# A nanobody against a Gp49-like protein

A tyrosine in a short helix near the C terminus marks this site on the phage-derived Gp49-like protein (DUF891) from Eubacteriales. In the starting complex, the nanobody's framework and CDR3 met at that ring, while CDR2 reached toward nearby acidic residues. All structures here were computed, and each change in binding is a model's estimate for that variant's interface, with nothing measured.

Target: MLLKQIYTYCNESGVSQVLEFLKHSDDKIKKKFKYQLNILVAENRILCEPHVKHFIIERYRMFYEFRIKISKKIVRIIFCERDDNIVLLHAFYKHDKRDTEKALECALKIYEHLENDSLLPFQYLCEVMLK

Starting nanobody: EVQLQASGGGFVQPGGSLRLSCAASGSTFSSNVMGWFRQAPGKEREFVSAIRLRRSSTSYYADSVKGRFTISRDNSKNTVYLQMNSLRAEDTATYYCAPLDVKARDLREDYWGQGTQVTVSS

Backbone model:
Amino acid sequence: MLLKQIYTYCNESGVSQVLEFLKHSDDKIKKKFKYQLNILVAENRILCEPHVKHFIIERYRMFYEFRIKISKKIVRIIFCERDDNIVLLHAFYKHDKRDTEKALECALKIYEHLENDSLLPFQYLCEVMLK
Amino acid sequence: EVQLQASGGGFVQPGGSLRLSCAASGSTFSSNVMGWFRQAPGKEREFVSAIRLRRSSTSYYADSVKGRFTISRDNSKNTVYLQMNSLRAEDTATYYCAPLDVKARDLREDYWGQGTQVTVSS
């Protein structure tokens, strides 16, 4: 079975907000994210509740959200699909609905100008940057 | 489709230096990130370093080589380099270069080529 490729957005300086967020997160969050990501790339499990939410409001219909809960912390990672691959856009801690709305606006700004040159291969860089 | 040739290996004493080169032909510019990997006998292939090919040349390193190895590129020559300083016996391995944005099936043994041998010994 052919696995999907996973990319993360990086800015002009080559910095990925998702990688930096995860680099500074607890080891339990990193482990759970890696586990859920492996499940996500297995076909048939991508985009399923409760691990992934697809946004239905027209403005954000291109976005999906990884959902990770570890004890007191709720982590969300917004992503989209591009050419049958996954692109991670923005990660955040969720405390209330306003955090989600702010994150979706950030993701929208990224998405509107998303270029192939802004995509880093996540799988190998995850191994290096997340230990 | 893409042909990558790693070169520049050799014998060196501990504390010595080597510079590896990875020359590309074909469509290497379609790749966003190039990397160096190494494999010692009886061990799994491991990541060493990577560099972004477009825009800023951001570099990434495995912890075991950080501060000792420097990756760089010369876009005019379609070449990526790995400057290895302060070499240690545990750096002994065959070194390979490859694009990091390939699918898993494209990382078959024949894709990696022969690599270049680095031997660090007293």
């Amino acid at each position: 079975m052919l696995l999907k490729q996973i990319y993360t957005y990086c800015n002009e300086s080559g910095v990925s907000q998702v990688l930096e967020f995860l680099k500074h997160s607890d080891d339990k969050i990193k482990k759970k994210f890696k586990y859920q990501l492996n499940i996500l790339v297995a076909e048939n499990r991508i985009l399923c509740e409760p691990h992934v939410k697809h946004f239905i409001i027209e403005r954000y219909r291109m976005f999906y959200e990884f959902r990770i809960k570890i004890s007191k912390k709720i982590v969300r990672i917004i992503f989209c699909e591009r050419d049958d691959n996954i692109v991670l856009l923005h990660a955040f801690y969720k405390h209330d609905k306003r955090d989600t709305e702010k994150a979706l606006e950030c993701a929208l700004k990224i998405y509107e100008h998303l270029e192939n040159d802004s995509l880093l291969p996540f799988q190998y860089l995850c191994e290096v940057m997340l230990k | 489709e893409v042909q990558l040739q790693a070169s520049g290996g050799g014998f060196v004493q501990p504390g010595g230096s080597l510079r590896l080169s990875c020359a590309a032909s074909g469509s290497t510019f379609s790749s966003n990130v190039m990397g160096w990997f190494r494999q010692a006998p009886g061990k799994e292939r491991e990541f060493v370093s990577a560099i972004r090919l477009r825009r800023s040349s951001t570099s990434y390193y495995a912890d075991s080589v950080k501060g000792r190895f420097t990756i760089s590129r010369d876009n005019s020559k379609n070449t990526v380099y790995l400057q290895m300083n302060s070499l240690r016996a545990e750096d002994t391995a065959t070194y390979y270069c490859a694009p990091l944005d390939v699918k898993a099936r494209d990382l078959r043994e024949d894709y990696w080529g022969q690599g270049t041998q680095v031997t660090v010994s007293s």

Numbering runs sequentially along each chain, without an antibody scheme. Mutations are always in the nanobody, and each design was compared with its parent, the best design up to that point.

## CDR3 and CDR2 across the site

The first design carried L107V, shortening a CDR3 leucine that rested on target Y124. The mutation was predicted to be tolerated, with essentially no change, and the parent stayed. Valine made no lasting contact, while nanobody L100 picked up target L125. The leucine's contact was apparently dispensable.

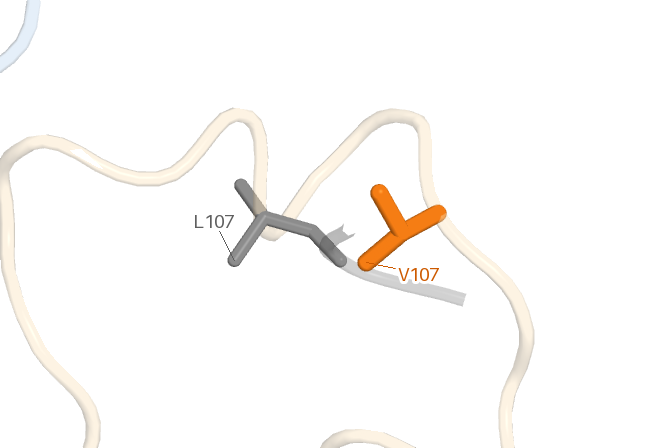
L107V, with no target residue near enough to draw; close-ups show old side chains in gray, new ones in orange and target residues in blue. Each close-up shows one of several predicted models, with close polar atoms joined by dashes; the discussion ignores those that don't recur across predictions.

Design 2 combined R55F, S56L and L100Y. R55 had formed salt bridges with target E12, E115 and D117, S56 had hydrogen-bonded to the E12 backbone, and L100 had lain against target P121 and Y124. The result was a large predicted loss. The model could not place this nanobody reliably. Lost polar bonds or added bulk could each have been responsible.

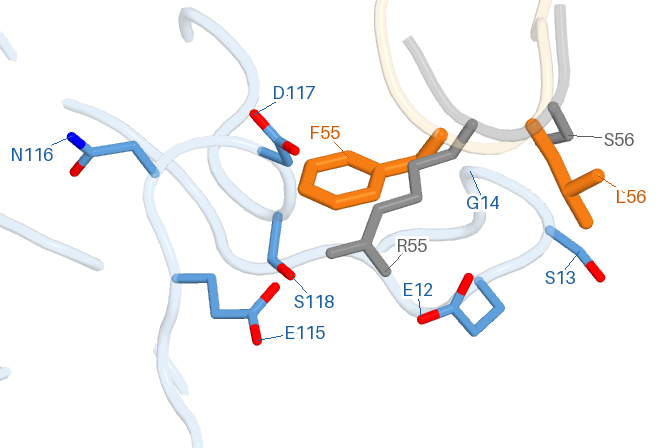
R55F and S56L on the parent's pose, near target E12, S13, E115 and D117.

Design 3 introduced S56P, S57N, T58G and V102P. S56 and T58 had bonded to the backbone of target E12 and S13, respectively, S57 had no regular partner, and the V102 backbone had bonded to target Q5. This set was computed to be favorable and became the parent. The pose shifted: N57 met target S13, P102 met target Y7, and framework F47 reached target L125, while P56 and G58 held no contact. Proline restricts a backbone and glycine frees it, so reshaped loops may explain the gain.

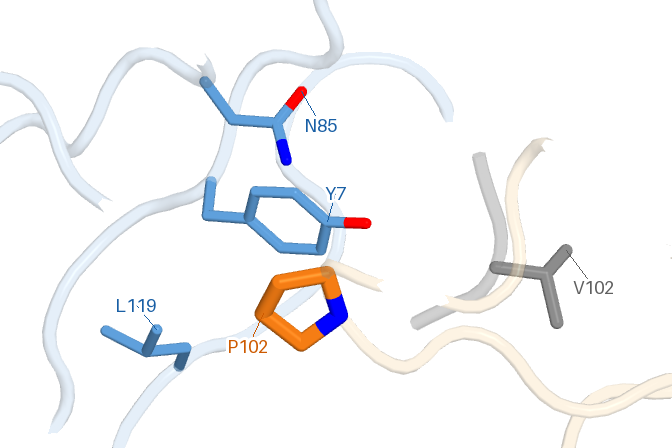
V102P beside target Y7, N85 and L119.

## Around target D117 and Q5

Design 4 tested R54I in CDR2, where the arginine now only grazed target D117. Isoleucine was expected to hurt badly, and the parent was kept. No dependable pose emerged. So faint a contact hardly explains this, though a positive charge near the aspartate may have mattered.

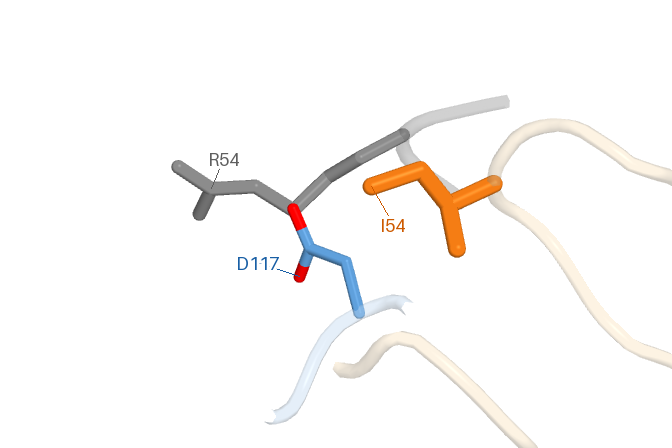
R54I beside target D117.

Design 5 paired L100Y with R105K. L100 had sat against target P121 and Y124, and R105 against target Q5. The pair was predicted to be very damaging, leaving the complex unresolved. Tyrosine may have been too large for the leucine's place, but neither appearance of L100Y tested it alone.

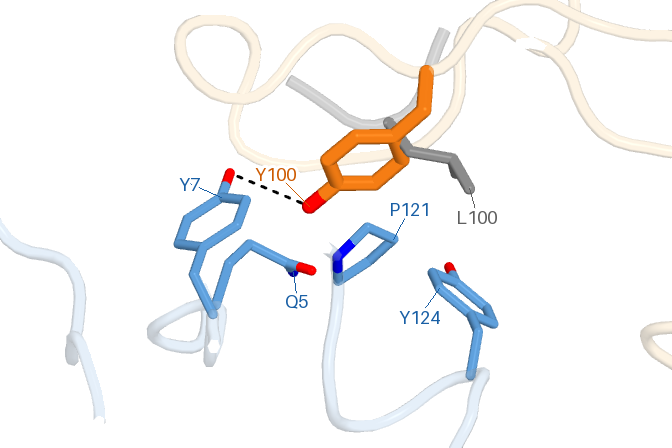
L100Y among target Q5, Y7, P121 and Y124.

In design 6, R55K and R105T replaced the arginine that paired with target E115 and D117 and the one touching target Q5. A large predicted loss followed, again without a trustworthy pose. Lysine preserved the charge at 55 whereas threonine removed it at 105, but their effects could not be separated.

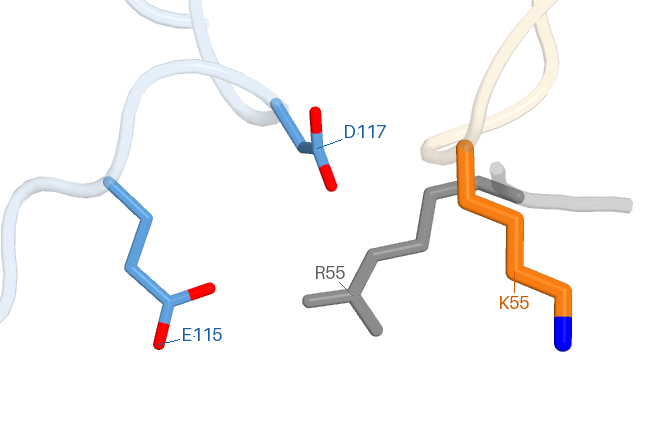
R55K near target E115 and D117.

Design 7 used R54A to trim the arginine at the edge of target D117. This was computed to be strongly unfavorable, and the nanobody found no convincing placement. Since small alanine fared like branched isoleucine, the likelier problem was losing something arginine supplied, such as charge or support for the loop.

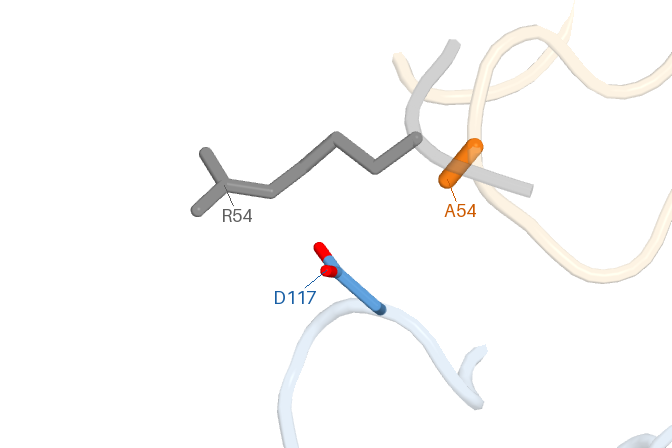
R54A beside target D117.

Design 8 brought together N32S, R52H, P102F and D106Y. N32 had touched target D117, and R52 had lain across target C10, G14 and L120 while bonding to the N11 and D117 backbones. P102 had rested on target Y7, and D106 had brushed target L2. The combination was expected to hurt and was dropped. S32 hydrogen-bonded to D117 and Y106 leaned on L2, but H52 retained only D117 and F102 scarcely reached Y7. The lost packing may have outweighed the additions.

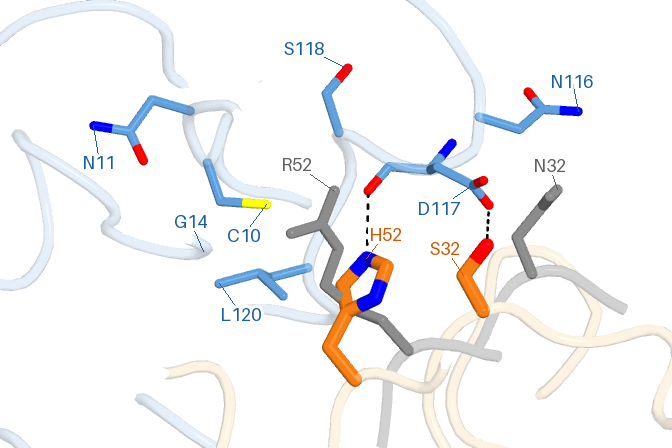
R52H and N32S around target C10, N11, D117 and L120.

Design 9 joined R54H to D101V, at positions that had lightly touched target D117 and Y7, respectively. It gave a predicted loss, and the parent stood. H54 still grazed D117, and V101 skimmed target P121 and Y124. Polar histidine may have replaced arginine better than alanine or isoleucine did, though the second mutation clouded that comparison.

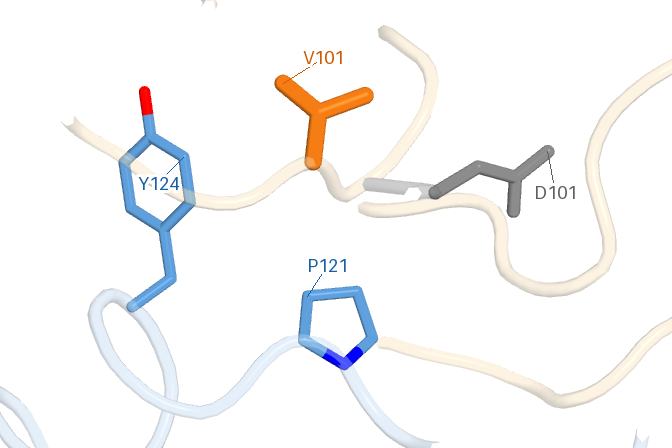
D101V near target P121 and Y124.

Design 10 reversed a charge with R105E, where the arginine had lain against target Q5. The mutation was predicted to be severely damaging. Glutamate kept no stable contact, and nanobody R52 lost its bond to the target N11 backbone. An added negative charge plausibly suited this acidic site poorly. Losing R105 might also have contributed in designs 5 and 6.

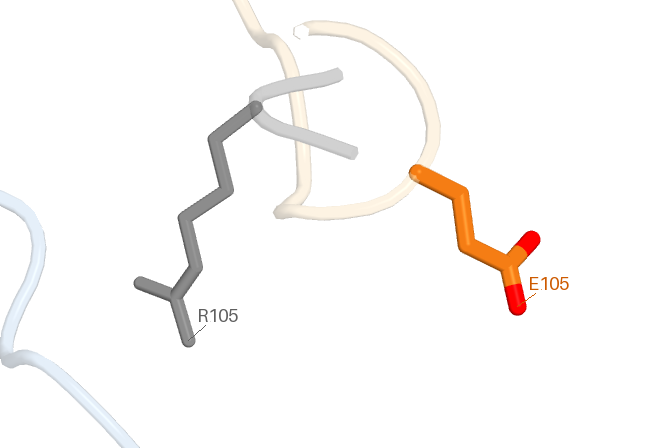
R105E, with no target residue close enough to show.

## The patch at target C10 and L120

Design 11 carried R52F and A104M. R52 had covered target C10, G14 and L120 and bonded to the N11 and D117 backbones, while A104 had no steady partner. The pair was predicted to be advantageous and became the parent. F52 settled against target C10 and the stretch from D117 to L120. Nanobody R55 exchanged its D117 salt bridge for bonds to the target C10 and N11 backbones. M104 made no lasting contact, so a ring fitting a partly hydrophobic patch was the likelier, though unproven, explanation.

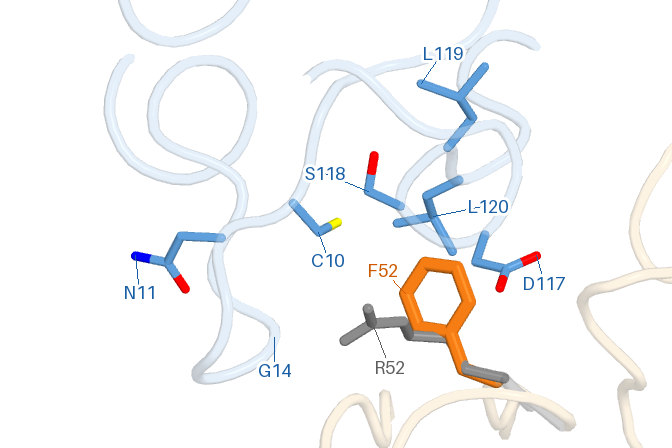
R52F against target C10, D117, S118, L119 and L120.

Design 12 comprised N57T, G58S and P102H. N57 had bonded to the target E12 backbone and touched S13, G58 had grazed target G14, and P102 had brushed target Q5 and P121. The set was expected to hurt greatly, and no credible pose remained. Replacing both a glycine and a proline may have disturbed the loop shapes.

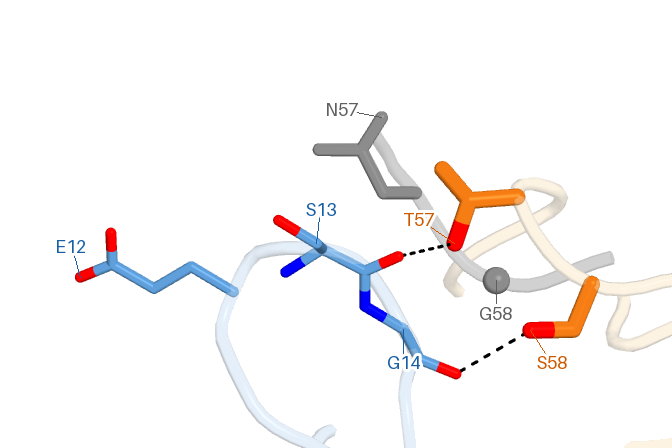
N57T and G58S alongside target E12, S13 and G14.

## CDR3 and the neighboring CDR2 loop

Design 13 made the single mutation P102I, at the proline lightly touching target Q5 and P121. It was computed to be unfavorable and was set aside. Isoleucine only skimmed Q5. With so little contact at stake, proline's constraint on the backbone was probably what counted.

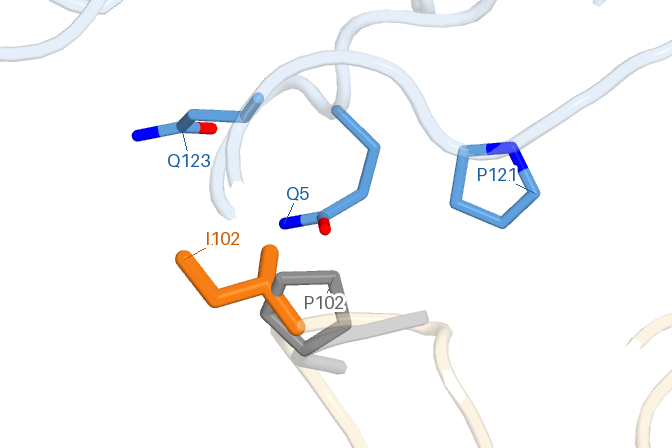
P102I near target Q5, P121 and Q123.

In design 14, D101Q replaced an aspartate that had hydrogen-bonded to target Y7 and rested against it. This was a predicted gain and was carried forward. Q101 merely brushed target P121 and Y124, but neighboring P102 gained a backbone-to-backbone hydrogen bond with Y124. Giving up the Y7 bond, or the negative charge, may have let CDR3 sit better. Valine had also removed both in design 9, but alongside a change at R54.

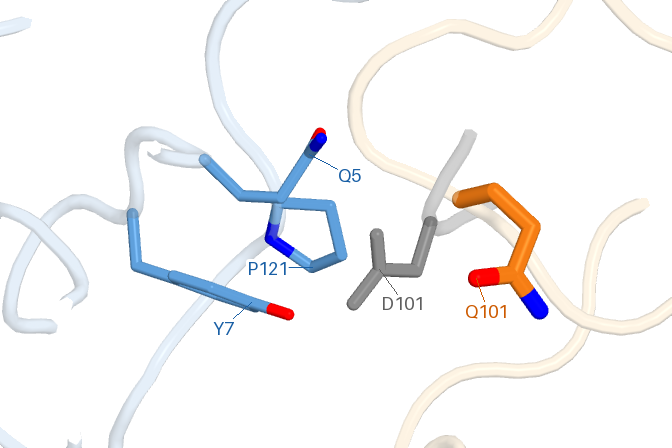
D101Q near target Q5, Y7 and P121.

Design 15 combined R55G, K103N and L107Q. R55 had bonded to the target C10 and N11 backbones and touched D117 and S118, K103 had contacted target Q5 and V41, and L107 had no regular partner. The trio was expected to help and became the parent. G55 and Q107 held no contacts, and N103 kept Q5. Nanobody P56 now met target S118, and N57 bonded to target E12 backbone to backbone. Glycine may have let CDR2 settle, although no design isolated it.

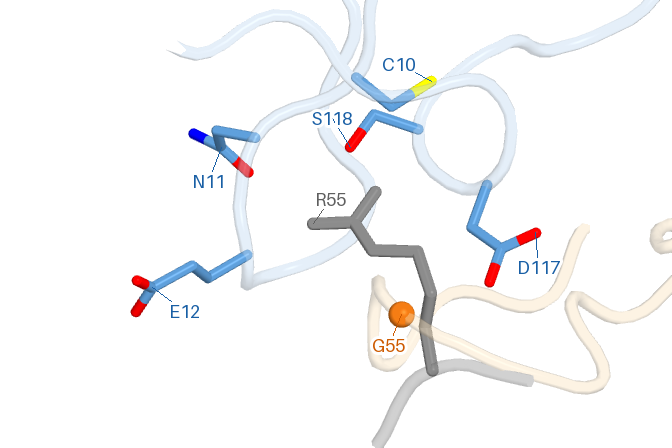
R55G near target C10, N11, E12, D117 and S118.

Design 16 restored starting residues through P56S, P102V, N103K and M104A. P56 had touched target S118, N103 target Q5, and M104 target Y124. P102 had nestled among target Q5, Y7, P121 and Q123 while bonding to the Y124 backbone. The reversions were computed to be highly unfavorable, with no reliable pose. Residues that served the starting arrangement apparently did not suit the remodeled loops, at least together.

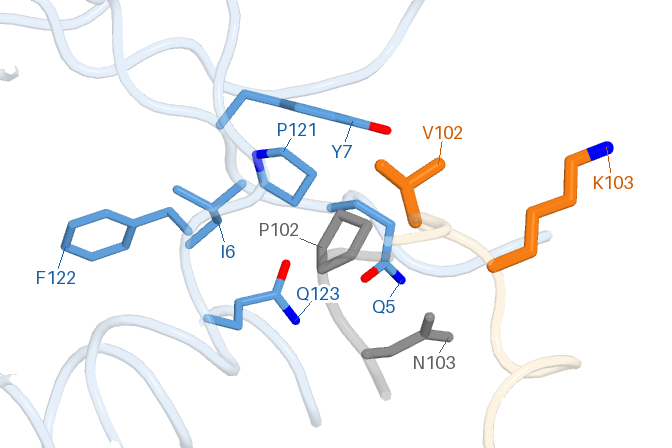
P102V and N103K on the parent's pose, near target Q5, Y7, P121 and Q123.

Design 17 carried F52Y, R54G and L100R. F52 had covered target C10 and S118 to L120, R54 had formed a salt bridge with target D117, and L100 had pressed against target P121, Y124 and L125. The outcome was a large predicted loss, and the model settled on no clear complex. Each mutation was a plausible cause, since the set removed a salt bridge and put polar groups into both hydrophobic contacts.

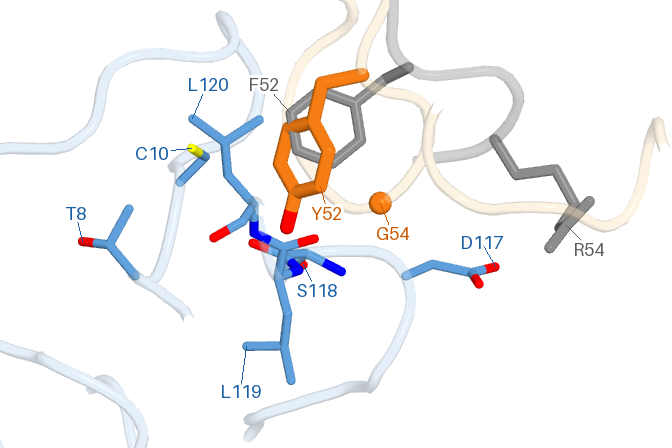
F52Y and R54G on the parent's pose, near target C10, D117 and L120.

## The whole interface

Design 15 was the best overall, with a confidently modeled interface and a large predicted gain over the start. It carried R52F, R55G, S56P, S57N, T58G, D101Q, V102P, K103N, A104M and L107Q.

Its sequence: EVQLQASGGGFVQPGGSLRLSCAASGSTFSSNVMGWFRQAPGKEREFVSAIFLRGPNGSYYADSVKGRFTISRDNSKNTVYLQMNSLRAEDTATYYCAPLQPNMRDQREDYWGQGTQVTVSS

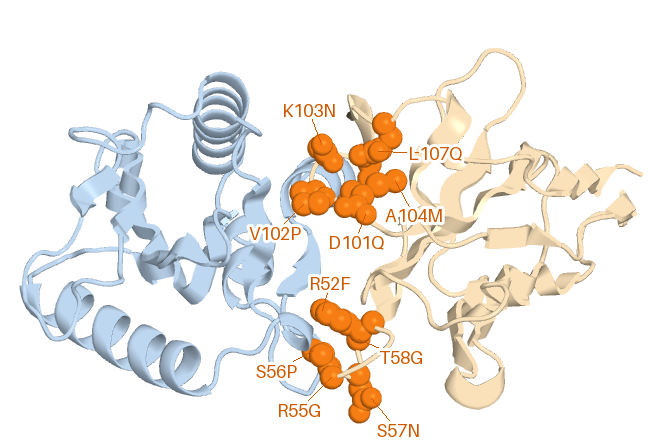
The final complex, with the target pale blue, the nanobody pale orange and changed side chains as orange spheres.

The predictions favored hydrophobic cover for the target's C-terminal segment: F52 on target C10 and L120, L100 on P121, Y124 and L125, and framework F37 and F47 around Y124. They also favored arginines at 54 and 105, which ended in salt bridges with target D117 and E127, respectively. Proline at 102 and neutral glutamine at 101 suited a CDR3 bonded to the target Y124 backbone. In CDR2, G55, P56, N57 and G58 were supported only as parts of combinations.

The predictions argued against nonpolar replacements for R54, an acid at 105, and replacing P102. Larger residues at 100 also fared poorly, though always alongside other mutations.